Substitutions in a nanobody designed against a DUF5333 protein

The target was a DUF5333 domain-containing protein from Rhodobacterales. Its site was mostly helical, a surface of leucine, isoleucine and valine side chains accompanied by several lysines and a stretch rich in aspartate.

The target sequence was: MTLRPLCLTLAALLTSAPAFADLKDERRISEGLITVGIAYEISEVCPDISARKIRGLRYLLALKSAASGLGYSSDEIDAYIDDDVEKDRLEVIARQRLAALGARKGDVAAHCAVGRAQVAQDTQVGRLLNPR

The binder, a nanobody (VHH), started as: EVQLVESGGGLVQPGGSLRLSCTTSTSLAFILRMGWYRQAPGKQRELVASISSRGSTDYADSMKGRFTISRDNARNTVFLEMNNLTTEDTAVYYCNAKLFSFPSFNTDYWGQGTQVTVSS

Predicted starting complex, target first:
Amino acid sequence: MTLRPLCLTLAALLTSAPAFADLKDERRISEGLITVGIAYEISEVCPDISARKIRGLRYLLALKSAASGLGYSSDEIDAYIDDDVEKDRLEVIARQRLAALGARKGDVAAHCAVGRAQVAQDTQVGRLLNPR
Amino acid sequence: EVQLVESGGGLVQPGGSLRLSCTTSTSLAFILRMGWYRQAPGKQRELVASISSRGSTDYADSMKGRFTISRDNARNTVFLEMNNLTTEDTAVYYCNAKLFSFPSFNTDYWGQGTQVTVSS
Repeated sequence: MTLRPLCLTLAALLTSAPAFADLKDERRISEGLITVGIAYEISEVCPDISARKIRGLRYLLALKSAASGLGYSSDEIDAYIDDDVEKDRLEVIARQRLAALGARKGDVAAHCAVGRAQVAQDTQVGRLLNPR
Repeated sequence: EVQLVESGGGLVQPGGSLRLSCTTSTSLAFILRMGWYRQAPGKQRELVASISSRGSTDYADSMKGRFTISRDNARNTVFLEMNNLTTEDTAVYYCNAKLFSFPSFNTDYWGQGTQVTVSS
């Protein structure tokens, strides 16, 4: 009786240095910041919904940790989040997504409705909000 | 939650020196950059110097060599050493802190400003 265990090659442990990537191209990071922007806009526009400050900061720190895990230095990460041009670009995207959800600029009631729906659906946006 | 406490402005003679300081008191936030801007009457506010949390500095060209920005990481305090002052340096100097926080992850905060006057 010869049981030979399947020999899994450990080639999966071969690490390749990443090509010189740019944080602007890291969709997980940018999508996370857009999520923050959507929650921020809802909390600013809707008087009945506030931002969860502690949970929000933890989420932002998790995004920084994810960027560090991708091989970016602290200086690169801080330069990215300090970049006002990139912040403005992400804010435009956040506004567009809010509009697609039915919350057009200037519509307070629609922002409140979107925020409550996000909370009820337990989305990442909803987890950053505290409805009253 | 964010407080900026400035000091060090005043009246000085040409060729003199001043040291400005600014302390940021924060909770649930991280400091990305601190720095100084100035605004003379009728002029736009302009960068004087800034320093990142990692110590990287940026100076306006006209201030380079005369002004030195530094920081005390433990106290969230930034200093501006201003030497060889001229009447052209007369302005209101504003402390700036750019914070990483929630819900707005990249937000500038400004001090009330401190007057620096260089005259004989």

Residues are numbered sequentially along each chain, without an antibody numbering scheme. All structures and outcomes here were computed rather than measured, and real binding may differ.

In the starting model, the binder's CDR3 loop laid F100, F102, P103 and F105 against the hydrophobic surface, helped by F30 and L32 of CDR1. Its R33, R54 and K98 formed salt bridges to target aspartates. Each candidate was made from the best design so far, called the template.

The first candidate carried F30Y and P103K, and its predicted affinity fell sharply. In the template, F30 rested on the target's L57 and L61, and P103 on its Y40. The candidate could not be placed reliably on the target. Trading a rigid proline for a flexible, charged lysine may have unsettled CDR3, but the substitutions were not tested apart. Neither was kept.

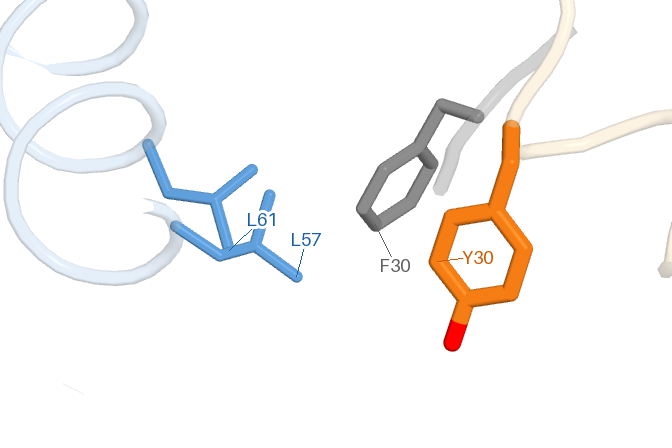
F30Y near target L57 and L61, overlaid on the template's pose, with the old side chain gray, the new one orange and target residues blue. Only one of the repeated predictions is pictured each time, with dashes for its possible hydrogen bonds; the text counts only contacts that most of the models share.

Were F100E, F102Y and N106K to be made, recognition of the target was expected to deteriorate severely. F100 had lain against the target's L60, L61, K64 and I81, F102 against a patch including V36, A51 and G56, and N106 had hydrogen-bonded to D84 and the I81 backbone. No dependable pose emerged. Putting a carboxylate among leucines was one plausible cost, and the template stood.

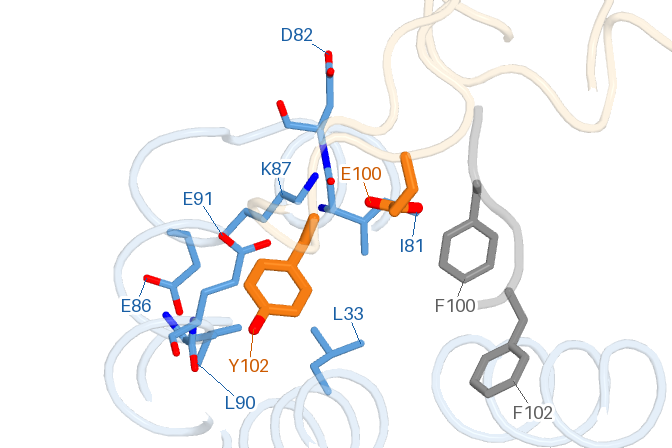
F102Y and F100E overlaid on the template's pose, with target residues including L33, I81, D82 and K87.

The binder next received R54K and S101M, and the predicted outcome was a steep decline in binding. R54 had formed a salt bridge with the target's D75, while S101 only grazed its L60. Lysine preserves the positive charge, so these contacts did not readily explain the loss, and the new pose was too uncertain to help. The pair was dropped.

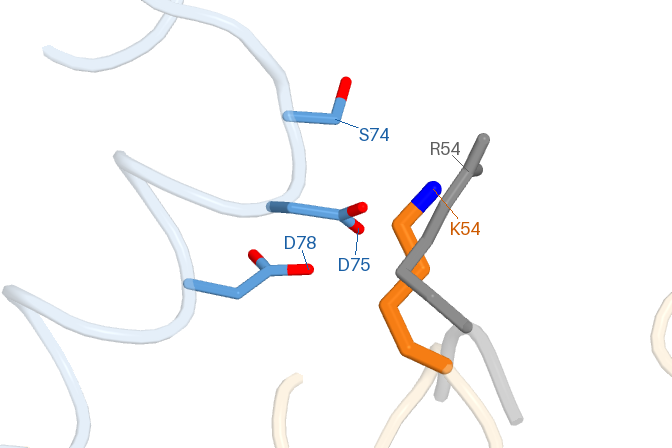
R54K beside target S74, D75 and D78.

Predicted affinity for the L32N and N106R candidate went far down. The binder's L32 had packed against the target's I81, and N106 had fitted among I81, D84 and K87. Again the model found no convincing placement. Losing a nonpolar contact, or replacing a compact hydrogen-bonding residue with a long one, could have contributed. The starting design remained the template.

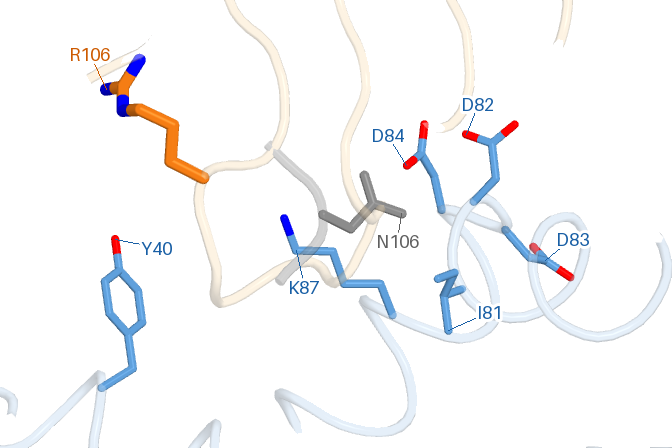
N106R overlaid on the template's pose, with target I81, D82, D84 and K87.

With F30Y, M34G and F105W, recognition was expected to improve. W105 retained phenylalanine's contacts with the target's L33, L60 and K87 and also reached V36, I81 and L90. Y30 touched target L61 but no longer L57, and position 34 made no lasting contact before or after. The larger indole ring probably filled the hydrophobic surface better, although it was not tested alone. Since F30Y was tolerated here, P103K became the likelier cause of the first candidate's decline. All three substitutions entered the template.

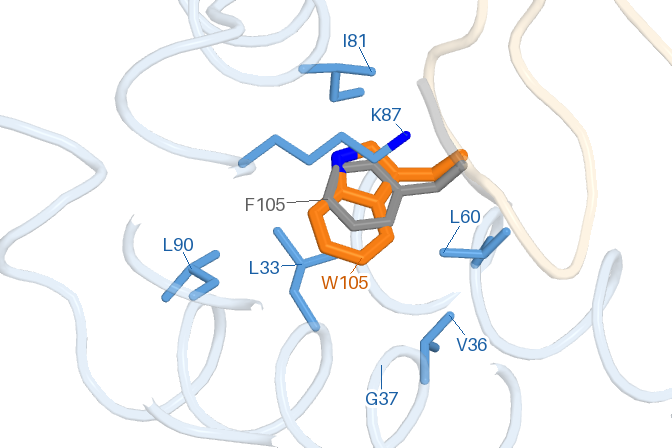
F105W among target L33, V36, L60, I81, K87 and L90.

P103L, S104R and W105Y were then introduced, and modelled binding declined greatly. In the template, P103 and S104 both leaned on the target's Y40, and S104 hydrogen-bonded to its K87. The candidate had no trustworthy pose and was discarded. Arginine may have been repelled by K87, while losing the proline and shrinking the ring at 105 could have disturbed the loop's fit.

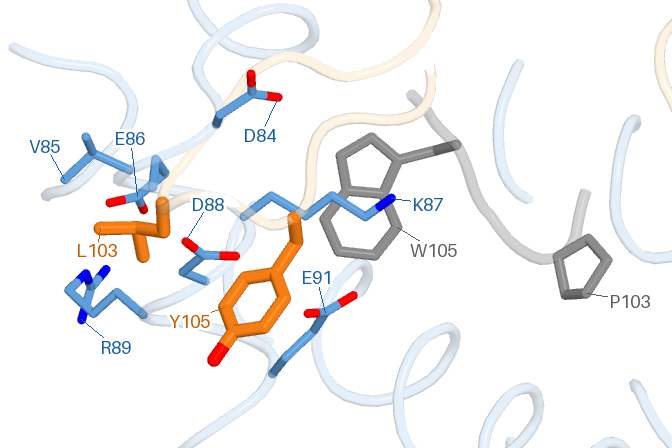
W105Y and P103L overlaid on the template's pose, with target D84, K87, D88 and E91.

For R33Y, K98R and F100Y, predicted affinity went down. Y33 lost arginine's salt bridge to the target's D82 and scarcely reached it. R98 still paired with D82 but gave up the bridge to D84 and a backbone hydrogen bond. Y100 gained a hydrogen bond to target D78 while leaving L57 and L60. That bond apparently did not repay the lost charge pairing and packing, and the template was unchanged.

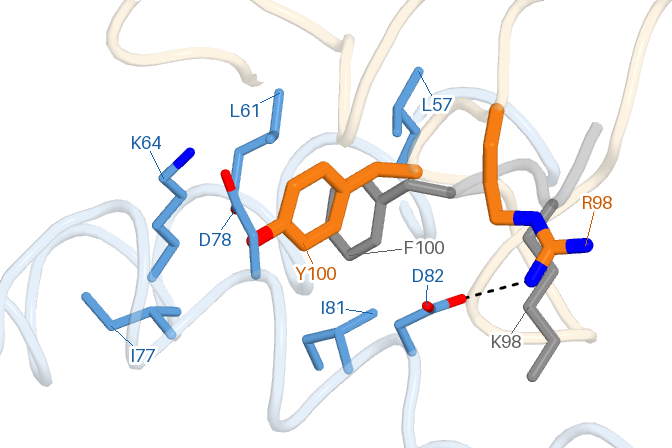
F100Y and K98R with target L57, L61, K64, D78, I81 and D82.

Were Y30S, K98D and F102Y to be made, recognition was predicted to deteriorate drastically. With no credible pose, only the old contacts offered clues. K98D put a negative charge where lysine had paired with the target's D82 and D84, and Y30S removed a ring from its L61. F102Y added a hydroxyl at a largely nonpolar patch, but as before it came with other suspects. None was carried forward.

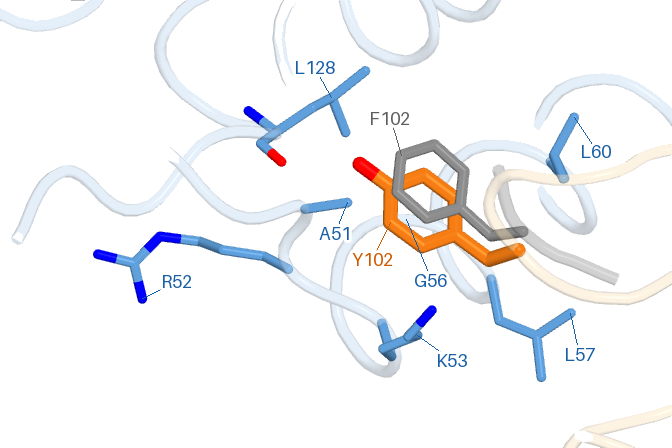
F102Y overlaid on the template's pose, with target A51, R52, G56, L60 and L128.

The binder was given S27I, S53K and R54N, and the computed outcome was essentially no change in binding. K53 replaced serine's hydrogen bond to the target's D78 with a salt bridge, but approached the like-charged K64. N54 lost the bridge to target D75, and I27 lost a marginal touch on L57. Gains and losses may have cancelled, and the template was retained.

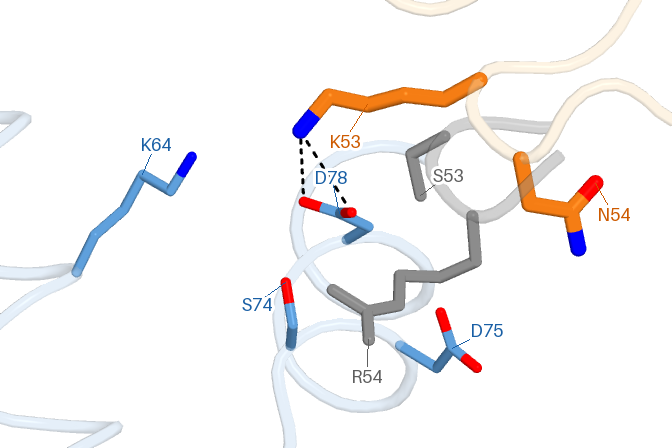
S53K and R54N with target K64, S74, D75 and D78.

Predicted affinity for the R54Y and W105L candidate dropped steeply. Y54 exchanged the D75 salt bridge for hydrogen bonds to the target's K64 and packing that extended to S68, S74 and I77. L105, however, held only target L60 out of tryptophan's broad footprint, and the binder's R33 and K98 each lost some contact with D82. The smaller side chain at 105 seemed the likelier cause, and the candidate was set aside.

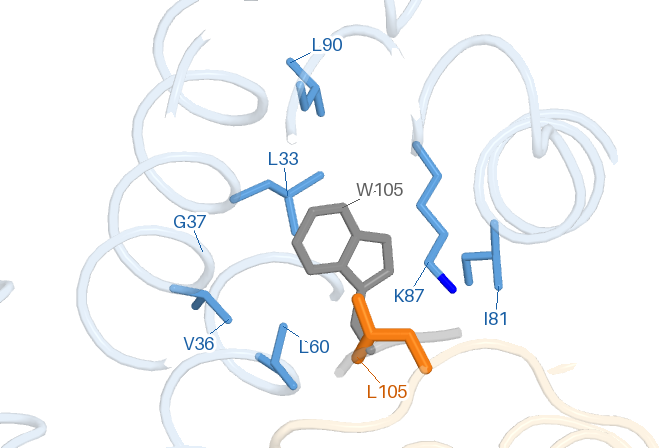
W105L among target L33, V36, L60, I81, K87 and L90.

With S52N and R54G in CDR2, recognition was predicted to improve. S52 had made no persistent contact, whereas N52 hydrogen-bonded to the target's S74 and D75. G54 surrendered the D75 salt bridge and merely brushed S74, while the binder's R33 gained a bridge to target D78. Removing the long arginine may have let the loop settle differently against the helix. Evidently R54 was dispensable in this setting, which cast some suspicion on S101M in the third candidate. This design became the template.

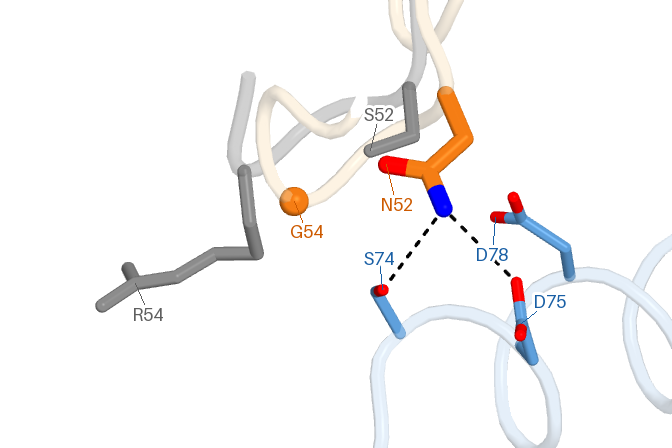
R54G and S52N with target S74, D75 and D78, the earlier binder overlaid on the new pose.

L28E and S104E followed, and the outcome for predicted binding was an improvement. E28 packed against the target's K53 and I54, as leucine had. S104 had by now only skimmed target L60, but E104 formed a salt bridge with K87. Nearby, the binder's W105 regained L90 and N106 regained its hydrogen bond to the I81 backbone, although F102 left L60. The new charge pair was the most visible explanation, though E28 may have helped. Both substitutions joined the template.

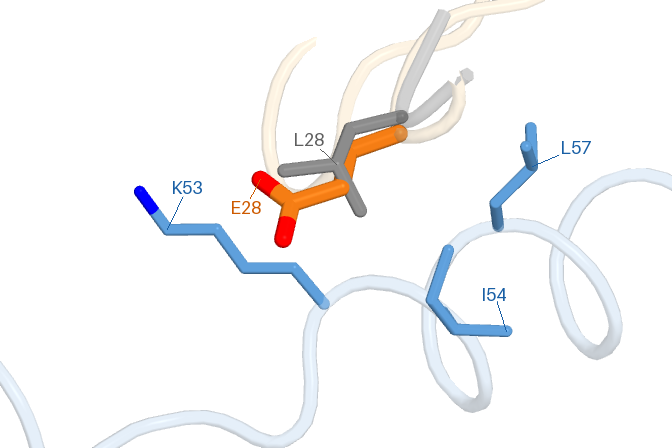
L28E beside target K53, I54 and L57.

Predicted affinity for the S27G and R33E candidate fell a long way. Position 27 stayed at the fringe of the target's I54 and L57. R33 had bridged to target D78 and D82, and E33 now set a negative charge beside both. Backbone hydrogen bonds from CDR2 to S74 and D78 also disappeared. Charge repulsion was the natural reading, and the template stayed.

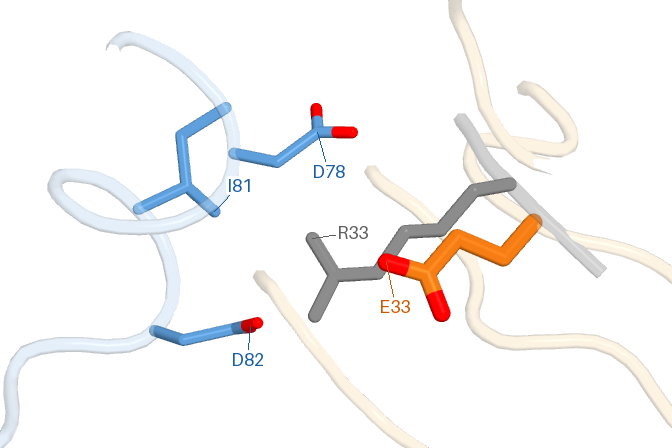
R33E with target D78, I81 and D82.

Were W105D and N106R to be made, recognition was expected to deteriorate. D105 kept none of tryptophan's packing. R106 lost asparagine's bond to the target's I81 backbone but formed salt bridges with D84, D88 and E91, despite lying near K87. Those bridges may explain why the decline was milder than in other candidates that removed W105, yet they apparently could not replace the ring. The pair was not adopted.

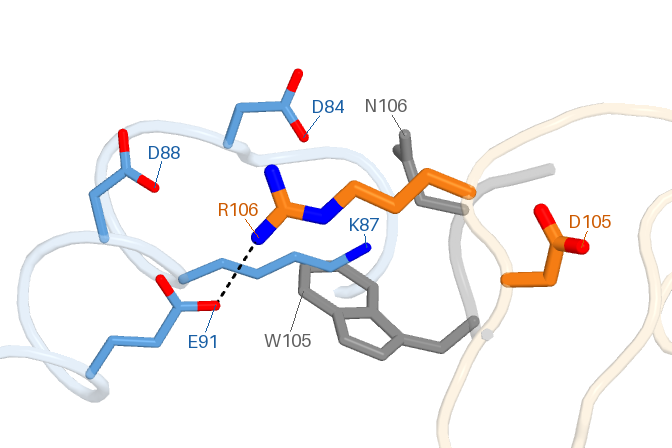
N106R and W105D with target D84, K87, D88 and E91, the earlier binder overlaid on the new pose.

The binder was changed by N52A and F100R, and the modelled outcome was a large decline in binding. A52 could not hydrogen-bond to the target's D75 as asparagine had. R100 kept target L60 and I81 but lost L61 and K64, and the binder's R33 lost its bridge to D78. A positive charge probably suited this patch of leucines and lysine poorly, though either substitution could have mattered. Neither was kept.

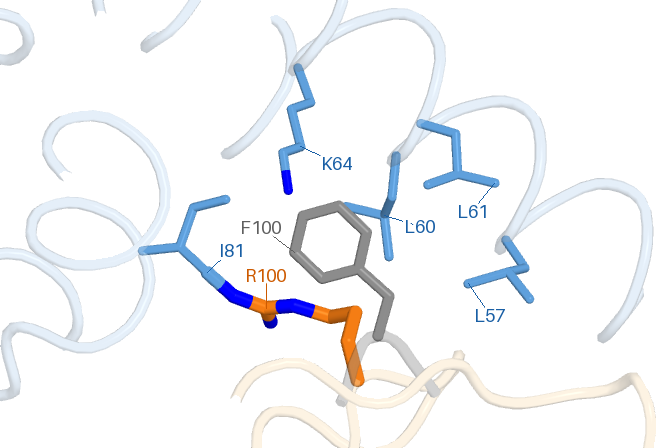
F100R among target L57, L60, L61, K64 and I81.

The best design overall therefore carried L28E, F30Y, M34G, S52N, R54G, S104E and F105W. It was predicted to bind far better than the starting nanobody, with a confidently modelled interface.

Its sequence was: EVQLVESGGGLVQPGGSLRLSCTTSTSEAYILRGGWYRQAPGKQRELVASINSGGSTDYADSMKGRFTISRDNARNTVFLEMNNLTTEDTAVYYCNAKLFSFPEWNTDYWGQGTQVTVSS

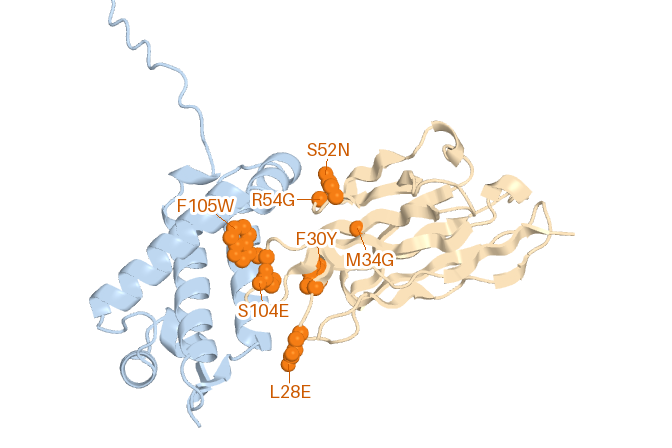
The final complex, with the target pale blue, the binder pale orange and side chains that differ from the start as orange spheres.

Taken together, the predictions favored a hydrophobic CDR3 center: phenylalanine at 100 against the target's L60, L61, K64 and I81, phenylalanine at 102 against V36, A51 and G56, proline at 103 on Y40, and tryptophan at 105 spanning L33, L60, I81 and L90. Around it they favored complementary charges, with the binder's R33 and K98 facing the acidic patch at D78 and D82, and its E104 facing K87. Small residues completed the fit, with the binder's N52, S53 and G54 hydrogen-bonding to target D75, D78 and S74, and N106 to the I81 backbone.

The predictions disfavored candidates with acidic residues at binder positions 33 or 98, a charge at 100, a hydroxyl on the rings at 100 or 102, a replacement for P103, a smaller residue at 105, or a long basic one at 104 or 106. Because every candidate combined substitutions, each of these preferences remained an inference.